# Design review: a minibinder for RuvC

The target is the bacterial crossover junction endodeoxyribonuclease RuvC.

Target sequence: MRVLGIDPGTGRVGWSIVSKEKGVESLVECGCFETPKNSPLPSRLKLIYDFLTKLIKEHEPDEFAAENLFFSTNAKTAFDVGAARGVILLAAENAGLPIFQYTPLQVKSSLTGYGAADKKQVQFMITRILHLKVTPKPDDAADAVAIALTHLFTQKHPIKIRN

Starting binder sequence: QSKPLKDMSPEELERLREYKKFLNSDEQKGLSQDELTALVHFLVRRMSERLGDAEFSYEGIDFFKLSRKELIEVFNIYFNEVERRAKQ

Every structure and binding outcome described here was computed, not measured.

## The helical face around target Phe124 and Arg128

The first variant, E35R in binder helix 3, left predicted affinity about the same. Arginine lay against target Phe124 as glutamate had, suggesting that this contact depended little on charge. The starting design remained the baseline, the best design so far against which each variant was compared.

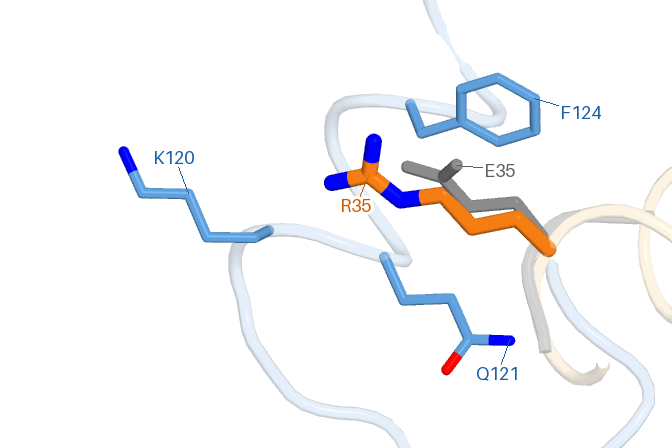
E35R near target Lys120, Gln121 and Phe124, with the old side chain gray, the new one orange and target residues blue. In every panel, a dashed line is a polar contact in that particular model; some don't hold up in repeat predictions, and the text doesn't count them.

Combining F22R and F42Y lowered predicted affinity. Binder Phe22 had rested on target Arg128, and Phe42 on Met125, Ile129 and Phe153. The variant could not be placed reliably on the target. Charge repulsion at Arg128 or a hydroxyl in a nonpolar patch could have been responsible.

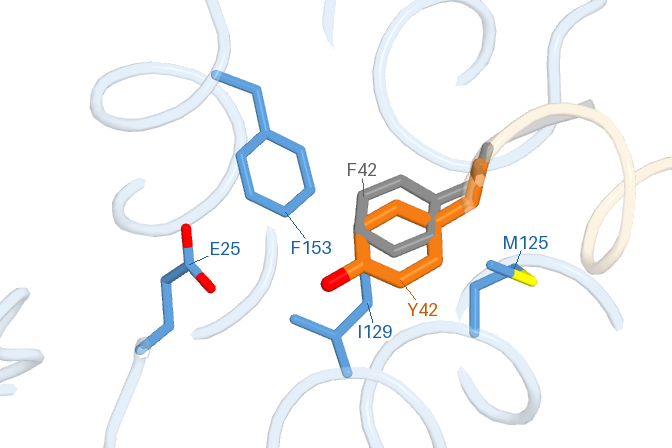
F42Y with target Glu25, Met125, Ile129 and Phe153.

The pair E35V and L39I was predicted to be harmful. Binder Glu35 had contacted target Phe124, while Leu39 only grazed Phe124, Met125 and Arg128. No dependable complex emerged, though both new residues are beta-branched and may have suited helix 3 poorly.

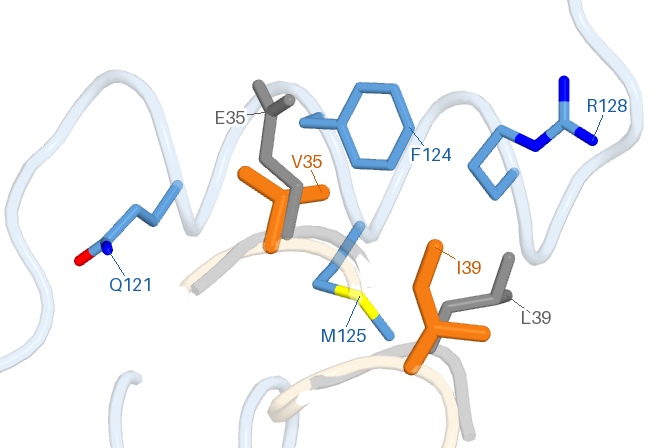
L39I and E35V with target Gln121, Phe124, Met125 and Arg128.

With Y19V in helix 1, predicted affinity fell. Binder Tyr19 had hydrogen-bonded to the backbone of target Arg128. The variant's binding mode was uncertain, but valine was probably too short to reach that part of the target.

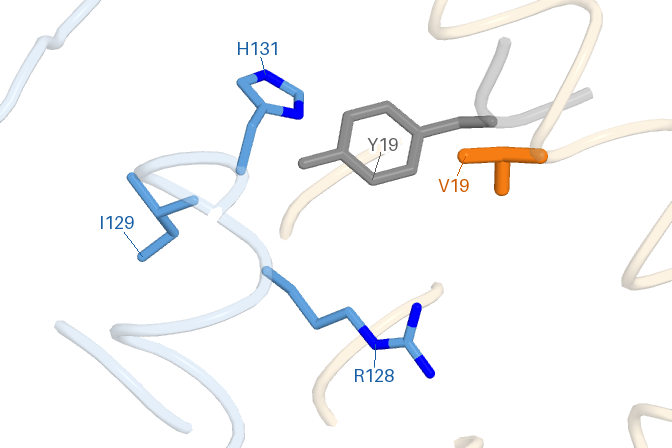
Y19V with target Arg128, Ile129 and His131.

## The target's Lys22 loop and Gln121–Phe124 patch

Predicted affinity rose sharply with E12A and Y19F together. Binder Glu12 had pressed against target Gly23, whereas alanine only brushed Lys22, Gly23 and Val24. Phe19 gave up the hydrogen bond to target Arg128 and touched it lightly. Elsewhere, binder Asp7 gained a salt bridge to target Lys20, Arg46 met Phe153, and Arg50 bonded to the Gly23 backbone. A smaller residue 12 may have let the loop settle closer, but neither mutation could be credited alone. This variant became the baseline.

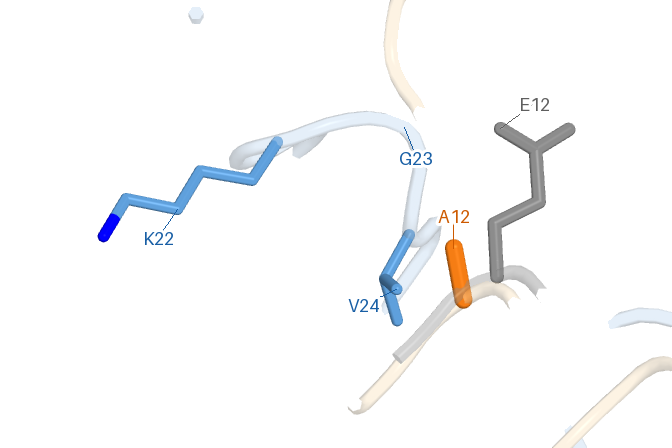
E12A with target Lys22, Gly23 and Val24.

E35Y was expected to enhance affinity, and was carried forward. Glutamate had contacted only target Phe124, while the broader tyrosine also covered Gln121. The backbone of binder Asp34 gained a hydrogen bond to that glutamine, suggesting a closer fit along this edge.

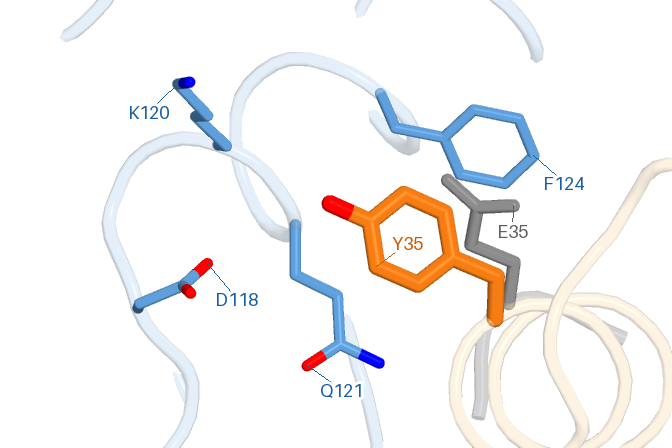
E35Y with target Asp118, Lys120, Gln121 and Phe124.

Together, D7P and A12E were predicted to destabilize the complex greatly. Proline lost binder Asp7's salt bridge to target Lys20 and its hydrogen bond to the Gly23 backbone. Glu12 packed against target residues 22–24, but binder Arg15 and Arg45 lost backbone bonds to target Glu25 and Ser110. The missing aspartate, crowding at the loop, or both could explain the result.

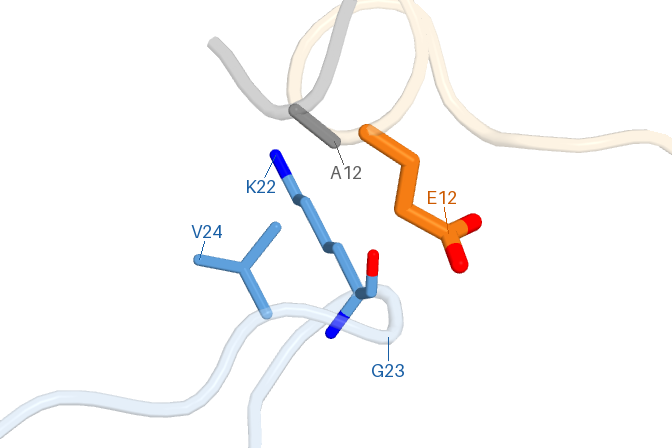
A12E with target Lys22, Gly23 and Val24.

The double reversion F19Y and Y35E had lower predicted affinity than the baseline. Phe19 had packed on target Arg128; tyrosine instead hydrogen-bonded to its backbone and to His131. Glu35 kept target Phe124 but lost Gln121. The added hydrogen bonds brought no net benefit, although the two effects could not be separated.

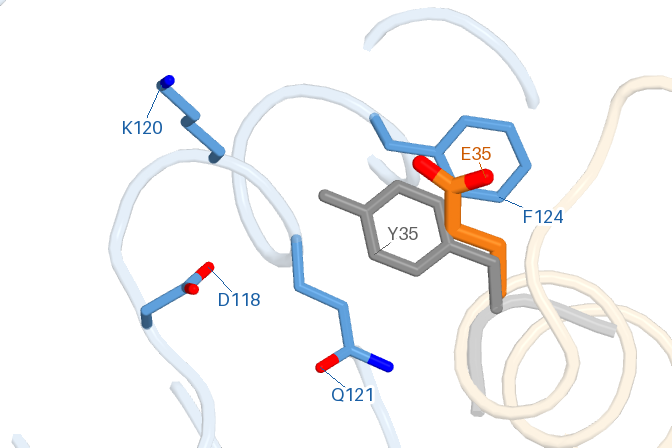
Y35E with target Asp118, Lys120, Gln121 and Phe124.

Y35F caused a large fall in predicted affinity. Phenylalanine kept tyrosine's contacts with target Gln121 and Phe124 and added Lys120, but the bond from the binder's Asp34 backbone to Gln121 disappeared. A polar tip may suit this partly polar edge, though the contacts did not account for so large a loss.

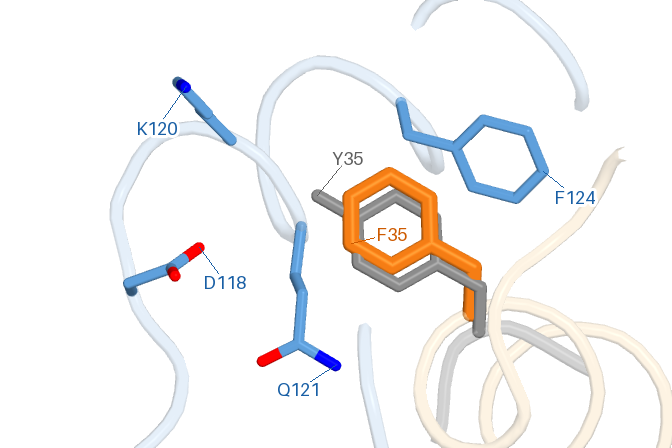
Y35F with target Asp118, Lys120, Gln121 and Phe124.

## The surface around target Thr112

A38M was predicted to stabilize the complex and entered the baseline. Alanine had reached only target Thr112, while methionine extended to Tyr114 and Gln121. Its long, flexible side chain probably filled spare room, outweighing lost contacts such as binder Phe22 with target Arg128.

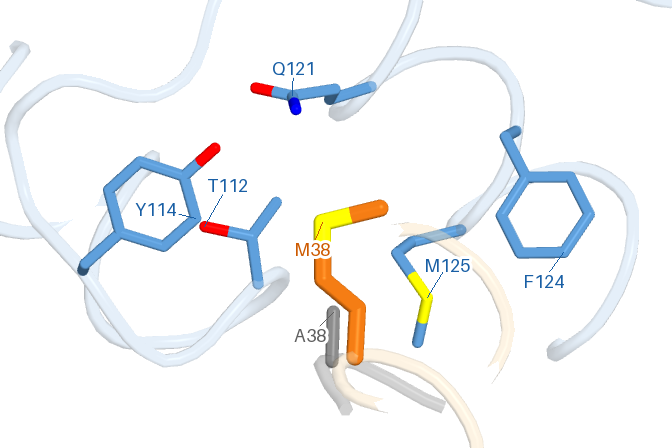
A38M with target Thr112, Tyr114, Gln121, Phe124 and Met125.

## Around target Gly23 and Glu25

Predicted affinity was lower with R46K. Both side chains formed a salt bridge with target Glu25 and sat near the like-charged Lys20, but only arginine also leaned on Phe153. Charge alone seemed insufficient, perhaps because arginine's flat guanidinium group packs well against aromatic rings.

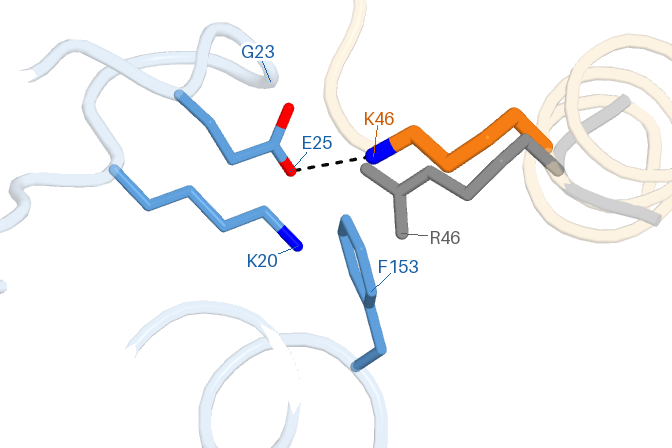
R46K with target Lys20, Gly23, Glu25 and Phe153.

A12R with R50K was expected to reduce affinity substantially. Binder Arg12 replaced alanine's light touch with a hydrogen bond to the target Gly23 backbone, while Lys50 lost arginine's bond to that residue and found no stable partner. The salt bridge from binder Asp7 to target Lys20 also broke. Bulk at position 12 may have disturbed the loop, but R50K could have contributed too.

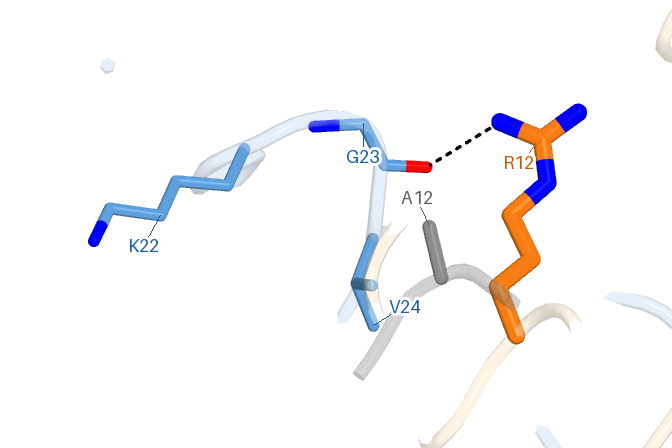
A12R with target Lys22, Gly23 and Val24.

For R46S plus R50F, predicted affinity dropped. Serine reached neither of binder Arg46's partners, target Glu25 and Phe153. Phe50 rested on target Gly23 but could not replace arginine's hydrogen bond, and binder Asp7 again lost target Lys20. The new packing apparently did not compensate for these losses.

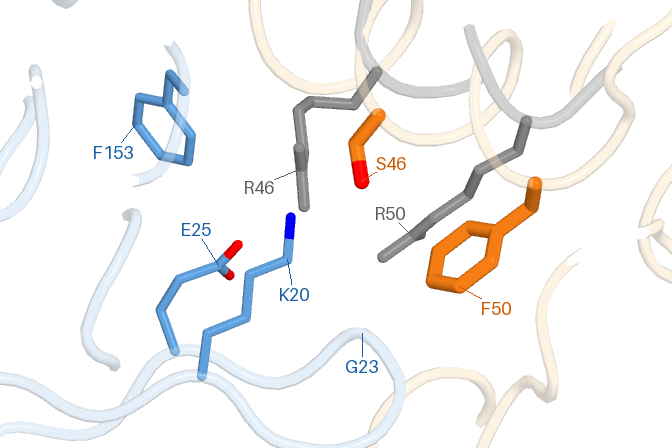
R46S and R50F with target Lys20, Gly23, Glu25 and Phe153.

## Target Val24 and the surroundings of Met125

E11I with F42V was predicted to be harmless, without improving on the baseline. Binder Ile11 packed against target Val24, which glutamate had only skimmed. Val42 kept target Met125 and gained Thr112, but lost phenylalanine's reach to Ile129 and Phe153. Either both mutations were tolerated or their effects cancelled.

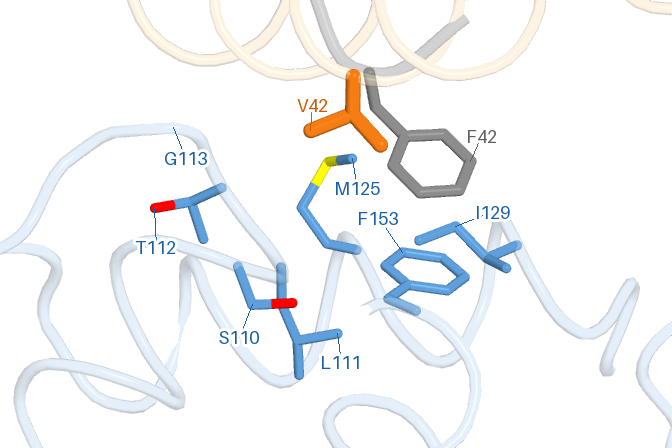
F42V with target Ser110, Thr112, Met125, Ile129 and Phe153.

L39K was predicted to be very harmful. Leucine had made only glancing contact with target Phe124, Met125 and Arg128, and the lysine variant had no trustworthy bound arrangement. A positive charge between nonpolar residues and an arginine was plausibly costly.

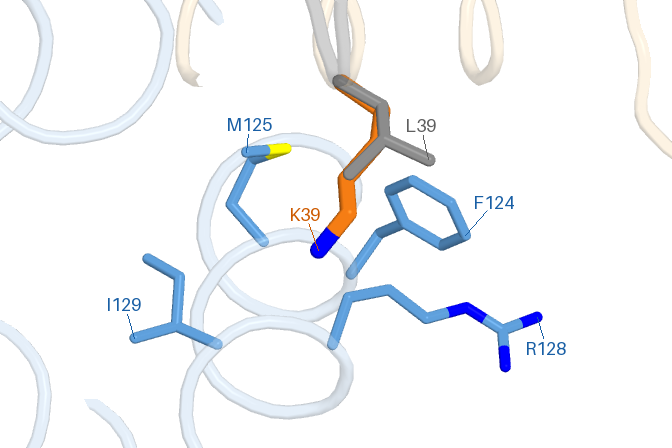
L39K with target Phe124, Met125, Arg128 and Ile129.

Y35E, now alone and with Met38 present, raised predicted affinity and became the baseline. Glutamate kept target Phe124 and gave up tyrosine's contact with Gln121, while binder Met38 gained target Met125. Tyrosine had been favored beside Ala38, so the two larger side chains may have competed for space near Gln121.

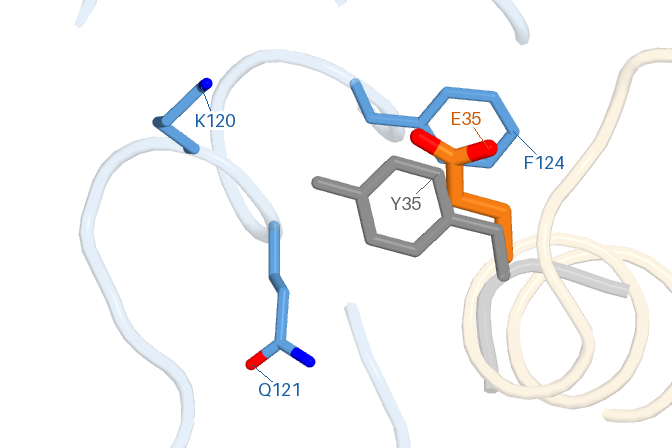
Y35E with target Lys120, Gln121 and Phe124.

E11R left predicted affinity essentially unchanged and was not kept. Binder Glu11, now forming a salt bridge with target Lys22, gave way to an arginine lying against Val24. The salt bridge therefore appeared replaceable.

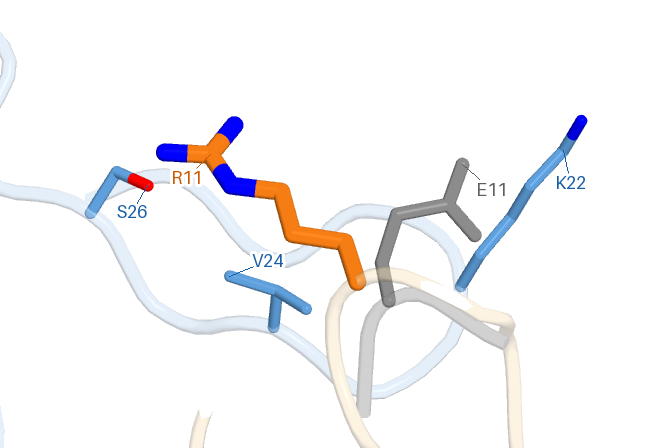
E11R with target Lys22, Val24 and Ser26.

## The final design and what the predictions favor

The best design carried E12A, Y19F and A38M, with position 35 back at glutamate. Its predicted affinity was far higher than that of the starting design, and its interface was modelled with confidence.

Final binder sequence: QSKPLKDMSPEALERLREFKKFLNSDEQKGLSQDELTMLVHFLVRRMSERLGDAEFSYEGIDFFKLSRKELIEVFNIYFNEVERRAKQ

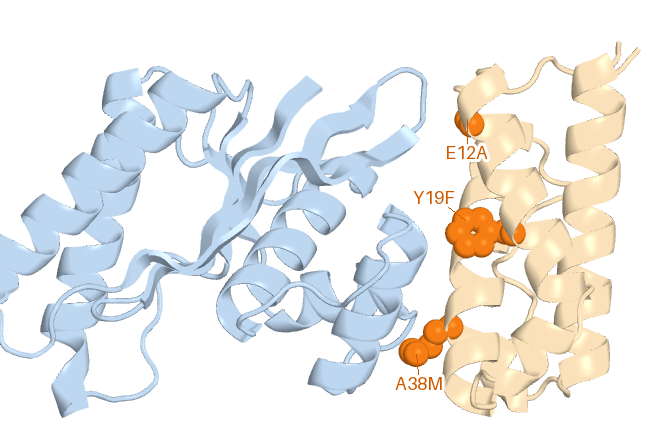
The final complex, with the target pale blue, the binder pale orange and side chains that differ from the start as orange spheres.

On the target's helical face, the predictions favored nonpolar packing from binder helix 3: methionine at 38 against target Thr112, Gln121, Phe124 and Met125, leucine at 39, and phenylalanine at 42 against Met125, Ile129 and Phe153. Valine at 42 was tolerated alongside E11I. Position 35 depended on its neighbor, preferring tyrosine with Ala38 and glutamate with Met38. Near target Arg128, aromatic residues at binder positions 19 and 22 were best retained.

Around the target's Lys22 loop, the predictions favored binder Asp7 paired with target Lys20, Arg46 spanning Glu25 and Phe153, and Arg50 bonded to the Gly23 backbone. The best designs had a small residue at 12, although it was never changed alone. Position 11 accepted varied side chains.

The predictions argued against lysine at binder positions 39 and 46, valine at 19 and phenylalanine at 35. On the weaker evidence of paired mutations, they also discouraged bulk at 12, arginine at 22, tyrosine at 42, and replacing Asp7 or Arg50.